# Tuning an antibody against a vacuolar ATPase F subunit

Target, the vacuolar H+-transporting two-sector ATPase F subunit from Actinomycetes: MGRVAVIGERDLVTGWSLAGALVCPAEDPEQVRRAWRDLGPEVTVVILTAAADRSLGSGRVGRPLTVVIPE

Starting antibody Fv: VH: QVQLVQSGAEVKKPGSSVKVSCKASGYRLTYVFISWVRQAPGQGLEYLGIIAPLIDQANYNEKFKGRVTITADKSTSTAYMELSSLRSEDTAVYYCARTNAFGSGGGATLDVWGQGTMVTVSS VL: DVVMTQSPLSLPVTLGQPASISCRSSQSLLDSGLIDALYWFQQRPGQSPRRLIYKASNRDSGVPDRFSGSGSGTDFTLKISRVEAEDVGVYYCMQGVQFPQTFGQGTKLEIK

Predicted starting complex, target first:
Amino acid sequence: MGRVAVIGERDLVTGWSLAGALVCPAEDPEQVRRAWRDLGPEVTVVILTAAADRSLGSGRVGRPLTVVIPE
Amino acid sequence: QVQLVQSGAEVKKPGSSVKVSCKASGYRLTYVFISWVRQAPGQGLEYLGIIAPLIDQANYNEKFKGRVTITADKSTSTAYMELSSLRSEDTAVYYCARTNAFGSGGGATLDVWGQGTMVTVSS
Amino acid sequence: DVVMTQSPLSLPVTLGQPASISCRSSQSLLDSGLIDALYWFQQRPGQSPRRLIYKASNRDSGVPDRFSGSGSGTDFTLKISRVEAEDVGVYYCMQGVQFPQTFGQGTKLEIK
Repeated sequence: MGRVAVIGERDLVTGWSLAGALVCPAEDPEQVRRAWRDLGPEVTVVILTAAADRSLGSGRVGRPLTVVIPE
Repeated sequence: QVQLVQSGAEVKKPGSSVKVSCKASGYRLTYVFISWVRQAPGQGLEYLGIIAPLIDQANYNEKFKGRVTITADKSTSTAYMELSSLRSEDTAVYYCARTNAFGSGGGATLDVWGQGTMVTVSS
Repeated sequence: DVVMTQSPLSLPVTLGQPASISCRSSQSLLDSGLIDALYWFQQRPGQSPRRLIYKASNRDSGVPDRFSGSGSGTDFTLKISRVEAEDVGVYYCMQGVQFPQTFGQGTKLEIK
């Protein structure tokens, strides 16, 4: 829900729903890429676990902006 | 040593506002949520709201009818809760507590509590 | 809001004897069917709450092993195998599955 999404392992990301973020659990690279592709246009910022970031690769400029959290 | 240190007790008149601070020491606020919970004298615990400082977003218990504002200042590692249009029923101890935003899920929820701030609302 | 109901609300116990506190939620606390978002807190007289148990059954660091949590879905229990004088206080369950997080009414544990 809202303009911020969080992609990553369920146990690491679930709490973000309490703060109003759209939580997209993803346990492996294929799930991460699917969650990324399925993001709606309302999402302007994506928070990624370190593993999710590695799955998506580099070169993402513009929308959505990404924030990667440290392990 | 992880701590949450809150501002001192306040005595307020009905209709005024109070702003309670909650300073984190021993860690940065960036990767935690800060929740606010209150307890009226002799009563149970009541959840007010939560802020995610990383994205500067807060979620509020609708029971408080827009009277609560929760903010955070990452540069000073301090969260704030402001309660407006105070009533005598708002007399309570106000606590801040943290939730690790990226820790093992539910294991991080409200794991560290501040010492509490007594707010007394009286004529 | 999810309603959390504790019983008993008052629990006098003889030192060294077991104690049991029940917590029931108005809806399932299983998060995605895997993890019960149920927490137990202790509040000693004059102190801030302290978390004892997270995810229904996991003890926090520094919590004595005489404390245990059990249950799933809507019915949860906190047990103290042998009550000690330092266990006096009020115990709260809390759900973390749905905002706003909600607490049970509290159970006041006293030594008889």

The site spans the target's R10–A19 helix, strand residues V4, V45, I47 and V67, and nearby loops. Initially, heavy-chain residues surround target W16, while the light chain meets target R10, D11 and L18. Numbering is sequential along each chain.

Every structure and effect on binding here comes from computation rather than experiment. Each variant is compared with the parent, the best design so far.

## 1. Heavy-chain Q57->L + light-chain F99->S

How does this pair affect binding?

Prediction: The variant is predicted to bind more tightly. Heavy-chain Q57 only grazes target V4 and A19, whereas leucine packs against both and A21, plausibly suiting this nonpolar patch. Heavy-chain I50 also gains target A19, and light-chain position 99 stays peripheral. Both mutations carry forward.

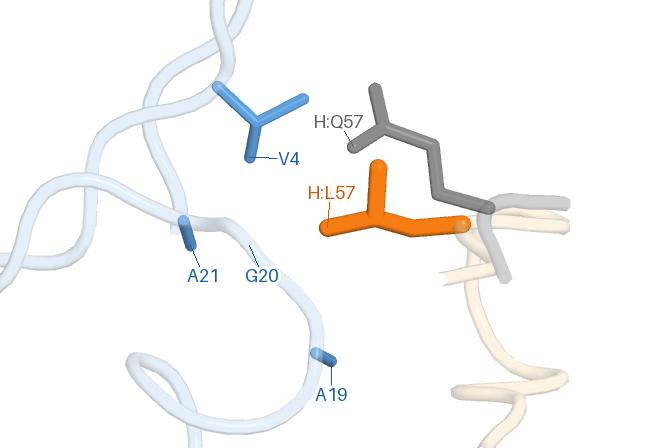
Heavy-chain Q57->L, old side chain gray and new orange, with target V4, A19, G20 and A21 in blue. In every panel, a dashed line is a polar contact in that particular model; the text goes by what most predictions agree on, which may be fewer bonds.

## 2. Heavy-chain R28->S + light-chain V97->M

What follows from these two mutations?

Prediction: Predicted affinity rises, and both are kept. Heavy-chain position 28 has no lasting target contact either way. Light-chain M97 brushes target L18, as valine does, and also S17. These contacts do not explain the gain.

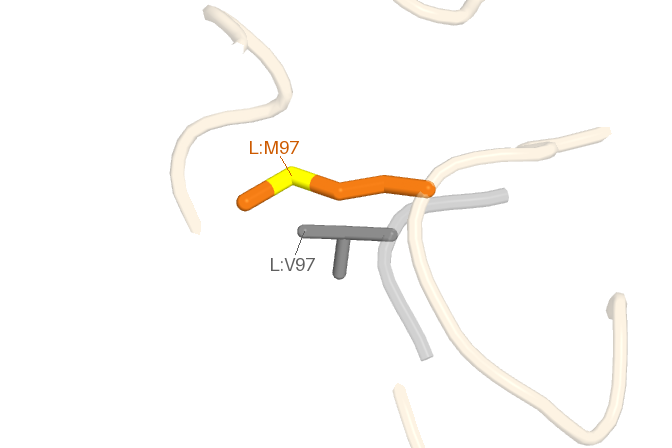
Light-chain V97->M, with no target residue near enough to draw.

## 3. Heavy-chain F33->L + light-chain M97->I

How do two branched side chains fare?

Prediction: The variant is predicted to bind more weakly, so the parent stays. Heavy-chain F33 covers target G15, W16 and A19, but leucine holds only W16. The flat ring may fit better over glycine, though light-chain I97 also loses methionine's faint contacts.

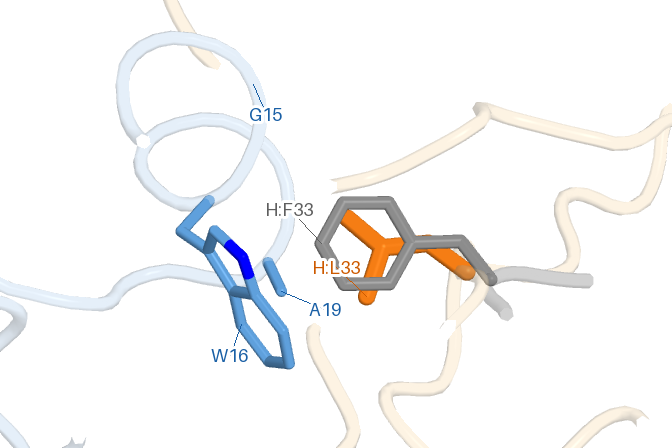
Heavy-chain F33->L beside target G15, W16 and A19.

## 4. Heavy-chain F33->L + light-chain G96->F

What if that leucine accompanies a new light-chain ring?

Prediction: Predicted affinity falls sharply, and neither mutation is kept. Heavy-chain L33 again misses target A19. Light-chain F96 packs against target L18, which glycine only skims, but its bulk may shift the interface: heavy-chain L57 loses target V4.

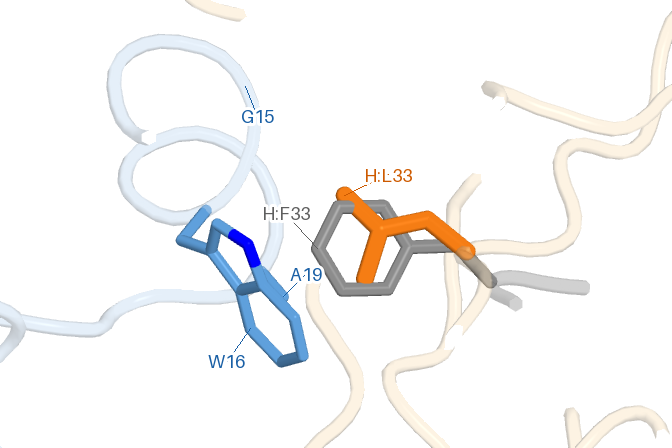
Heavy-chain F33->L with target G15, W16 and A19.

## 5. Light-chain G96->A + light-chain M97->L

What do these neighboring mutations do?

Prediction: Predicted affinity is about unchanged, and the parent remains. Both positions only graze target L18 before and after, so little packing appears to be at stake.

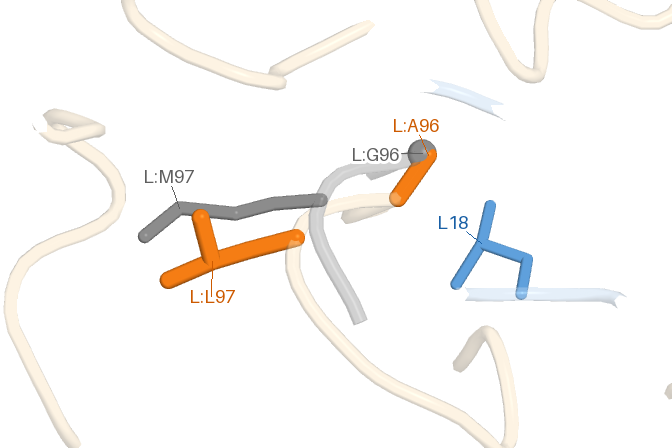
Light-chain G96->A + M97->L near target L18.

## 6. Heavy-chain F33->L + light-chain S32->G

How does this pairing compare with the parent?

Prediction: It is predicted to bind more weakly and is dropped. Heavy-chain L33 loses target G15 and A19, while light-chain G32 lacks the hydroxyl that hydrogen-bonds to target R10. Three setbacks now share heavy-chain F33->L, implicating it without isolating it.

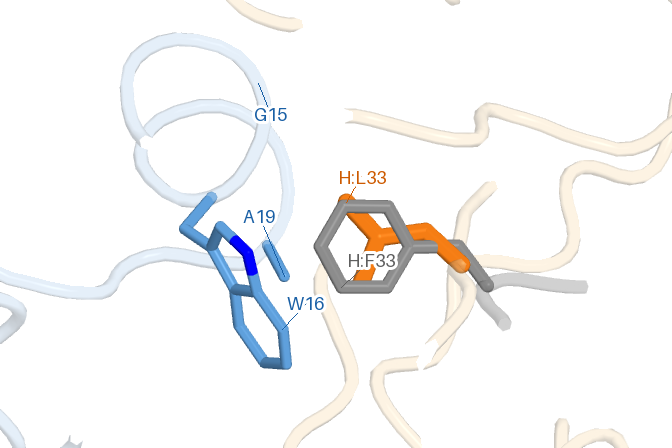
Heavy-chain F33->L alongside target G15, W16 and A19.

## 7. Heavy-chain N59->Y + light-chain G96->M + light-chain Q101->I

What happens with more hydrophobic residues around target L18?

Prediction: Predicted affinity falls steeply, so the parent stands. All three new residues pack against target L18, but heavy-chain N59's hydrogen bond to its backbone disappears. That loss, or crowding at light-chain position 96, could be responsible.

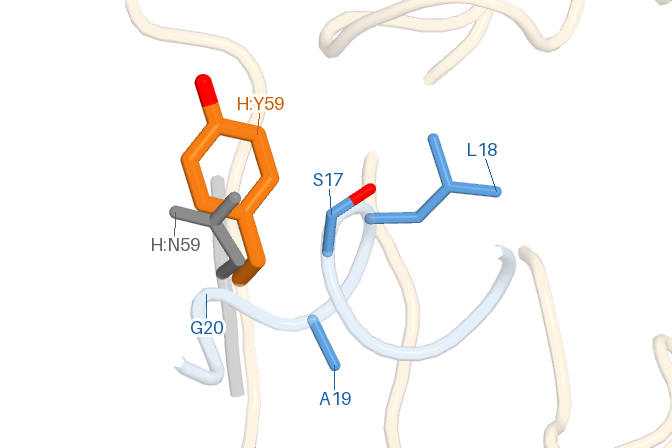
Heavy-chain N59->Y beside target S17, L18, A19 and G20.

## 8. Heavy-chain F102->L + heavy-chain G103->Y

What comes of moving an aromatic residue along CDR-H3?

Prediction: Predicted affinity holds roughly level, and the parent stays. Heavy-chain L102 keeps target I69 but loses W16, while heavy-chain position 103 brushes target D11 instead of L12. The phenylalanine ring seems dispensable.

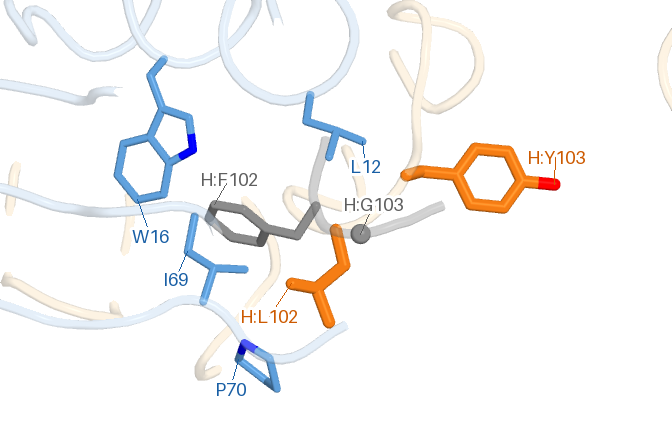
Heavy-chain F102->L + G103->Y with target L12, W16, I69 and P70.

## 9. Heavy-chain I55->V + heavy-chain F102->G + light-chain Q101->I

How do two smaller residues and a new isoleucine fare?

Prediction: The variant is predicted to bind more tightly and becomes the parent. Heavy-chain V55 retains target V4, W16 and I47, and light-chain I101 retains target L18. Heavy-chain G102 gives up target W16 and I69, and light-chain K55 loses its salt bridge to target D11. However, heavy-chain I50 and L54 gain target L18 and I47 respectively, suggesting that CDR-H2 seats better. No single mutation can be credited.

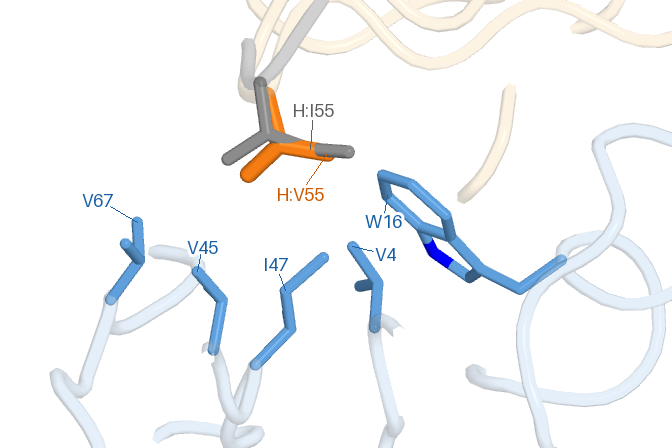
Heavy-chain I55->V among target V4, W16, V45, I47 and V67.

## 10. Heavy-chain V55->R + light-chain S32->Q

What do longer polar side chains do here?

Prediction: Predicted affinity falls, and both are discarded. Heavy-chain R55 trades target V4, W16 and I47 for V45, and its charge probably suits this hydrophobic patch poorly. Light-chain Q32 loosens contact with target R10. The salt bridge to target D11 returns without rescuing the variant.

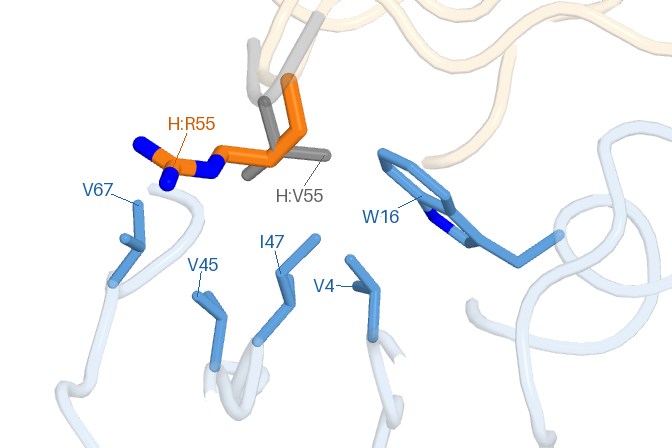
Heavy-chain V55->R with target V4, W16, V45, I47 and V67.

## 11. Heavy-chain L29->F + light-chain G33->N

What happens on mutating two residues that lack stable target contacts?

Prediction: Predicted affinity rises, and both mutations carry forward. Light-chain N33 now lies against target R10, a plausible contribution at this polar end of the helix. Heavy-chain F29 stays off the target, although it could shape its own loop.

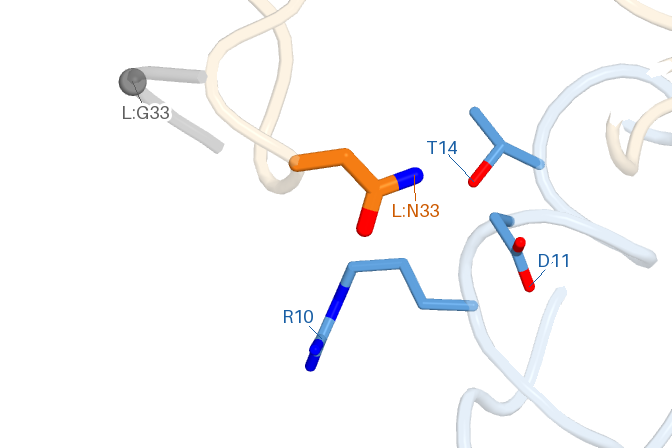
Light-chain G33->N near target R10, D11 and T14, with the old binder overlaid on the new pose.

## 12. Heavy-chain G103->T + heavy-chain G107->Y

How does replacing two CDR-H3 glycines affect binding?

Prediction: The variant is predicted to bind about as tightly, leaving the parent in place. Heavy-chain position 103 loses its backbone hydrogen bond to target D11, while heavy-chain Y107 gains packing against target T14. The two may offset each other.

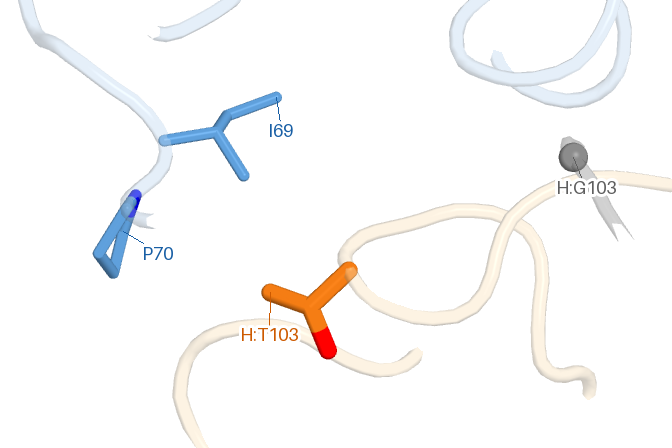
Heavy-chain G103->T near target I69 and P70, with the old binder overlaid on the new pose.

## 13. Heavy-chain F33->W + heavy-chain G102->N + light-chain S32->T

What results from enlarging all three residues?

Prediction: Predicted affinity falls, and none is kept. Heavy-chain W33 reaches target L18, but heavy-chain I50 and light-chain I101 lose it, suggesting that the larger ring displaces them. Heavy-chain N102 packs against target L12, while light-chain T32 loses serine's hydrogen bond to target R10.

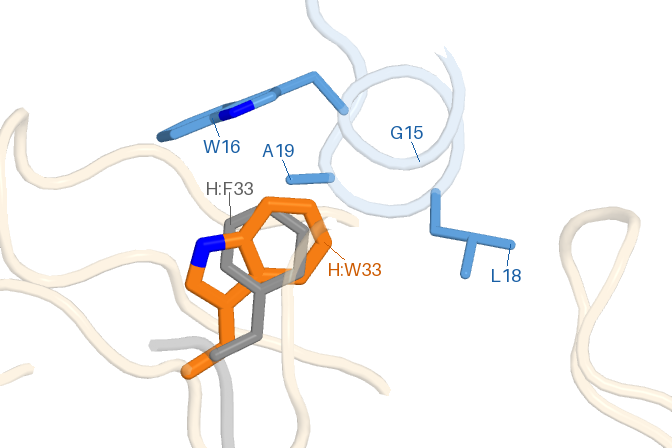
Heavy-chain F33->W beside target G15, W16, L18 and A19.

## 14. Heavy-chain S104->R + light-chain S32->G

What is the effect of replacing these serines?

Prediction: Predicted affinity barely moves, and the parent remains. Heavy-chain R104 gains only a glancing contact with target D11. Light-chain G32 loses the hydrogen bond and packing with target R10, so these appear nonessential in this parent.

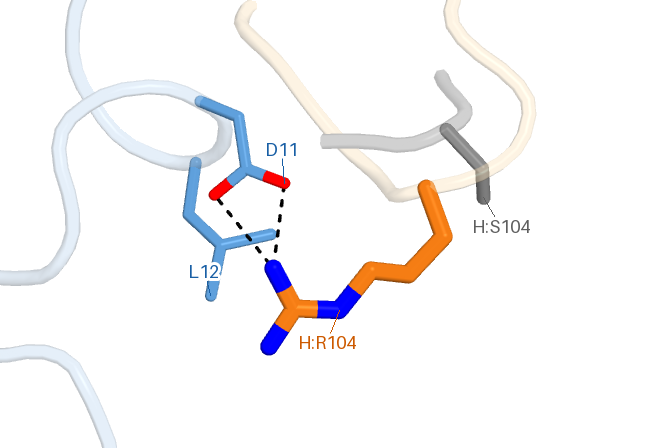
Heavy-chain S104->R near target D11 and L12.

## 15. Heavy-chain S104->R + heavy-chain G107->Y

How do these two mutations behave together?

Prediction: The variant is predicted to bind much like the parent, which stays. Neither original residue holds the target. Arginine adds no lasting contact and tyrosine merely skims target T14, consistent with peripheral positions.

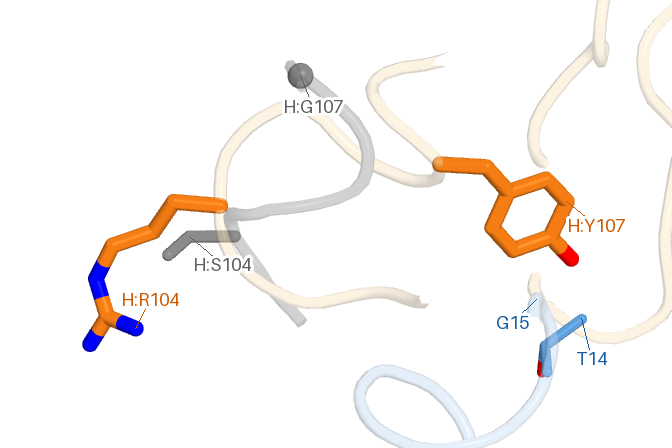
Heavy-chain S104->R + G107->Y near target T14 and G15.

## 16. Heavy-chain V55->A + heavy-chain L57->T

What does trimming two CDR-H2 side chains do?

Prediction: The variant is predicted to bind more weakly and is set aside. Heavy-chain A55 keeps target W16 but exchanges I47 for V4. Heavy-chain T57 loses leucine's packing against target V4, A19 and A21. The shorter residues probably underfill this hydrophobic surface.

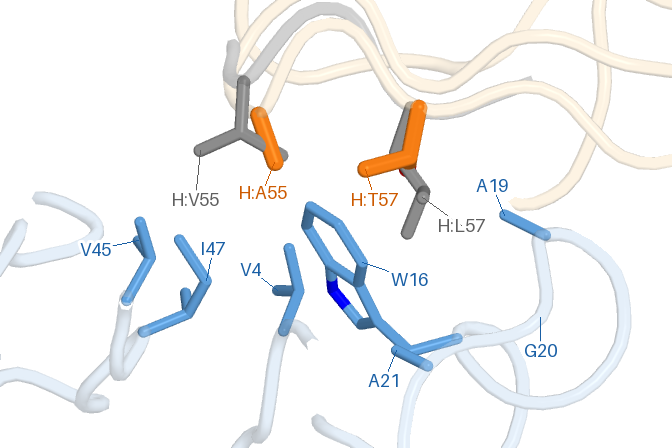
Heavy-chain V55->A + L57->T with target residues including V4, W16, A19, A21 and I47.

## 17. Heavy-chain A101->Y + light-chain N33->K

How do a ring and a positive charge fare beside the helix?

Prediction: Predicted affinity is essentially unchanged, and neither is adopted. Heavy-chain Y101 gains target T14 but loses W16 and the backbone hydrogen bond to G15. Light-chain K33 leaves target R10 for a salt bridge with D11. Gains and losses seem to balance.

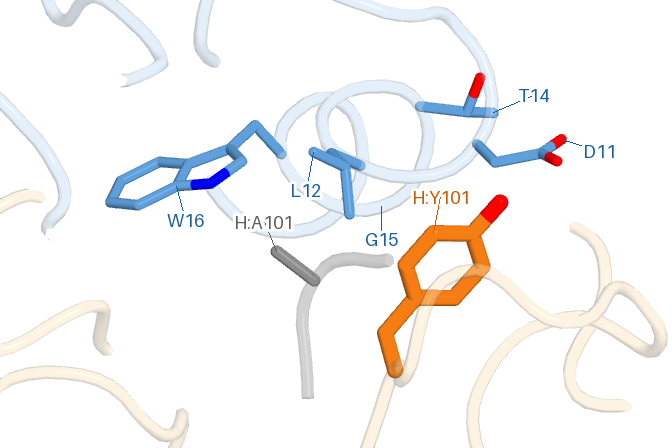
Heavy-chain A101->Y beside target D11, L12, T14, G15 and W16.

## 18. Heavy-chain V55->F + heavy-chain G103->N

What follows from larger residues at these positions?

Prediction: The variant is predicted to bind far more weakly, so the parent stands. Heavy-chain F55 keeps target I47 and reaches V45 and V67 but leaves W16, perhaps because the ring cannot fit where valine sits. Heavy-chain N103 also loses the backbone hydrogen bond to target D11.

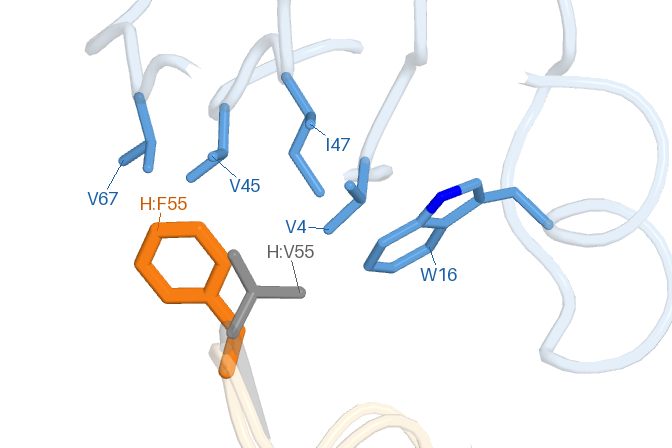
Heavy-chain V55->F among target V4, W16, V45, I47 and V67.

## What this target wants from a binder

The best design overall is variant 11: VH: QVQLVQSGAEVKKPGSSVKVSCKASGYSFTYVFISWVRQAPGQGLEYLGIIAPLVDLANYNEKFKGRVTITADKSTSTAYMELSSLRSEDTAVYYCARTNAGGSGGGATLDVWGQGTMVTVSS VL: DVVMTQSPLSLPVTLGQPASISCRSSQSLLDSNLIDALYWFQQRPGQSPRRLIYKASNRDSGVPDRFSGSGSGTDFTLKISRVEAEDVGVYYCMQGMQSPITFGQGTKLEIK

It carries heavy-chain R28->S + L29->F + I55->V + Q57->L + F102->G and light-chain G33->N + V97->M + F99->S + Q101->I. It is predicted to bind far more tightly than the starting antibody, with a confidently modelled interface.

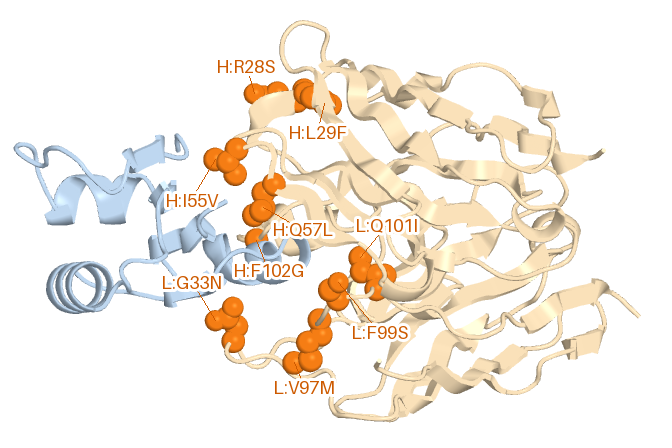
The final complex, target pale blue and binder pale orange, with side chains that differ from the start as orange spheres.

The predictions favor closely fitted hydrophobic cover over target V4, W16, A19 and I47: phenylalanine at heavy-chain 33, leucines at heavy-chain 54 and 57, and a compact valine at heavy-chain 55. Isoleucines at heavy-chain 50 and light-chain 101 meet target L18.

Polar contacts border this core. Heavy-chain N59 hydrogen-bonds to the backbone of target L18, heavy-chain A101 and G103 make backbone bonds with target G15 and D11, and light-chain S32 and N33 meet target R10. Several of these appear exchangeable, and a salt bridge to target D11 seems optional.

Because every variant combines mutations, preferences at single positions remain inferences. The predictions disfavor leucine or tryptophan at heavy-chain 33, arginine or phenylalanine at heavy-chain 55, shrinking heavy-chain V55 and L57 together, tyrosine at heavy-chain 59, and bulky residues at light-chain 96.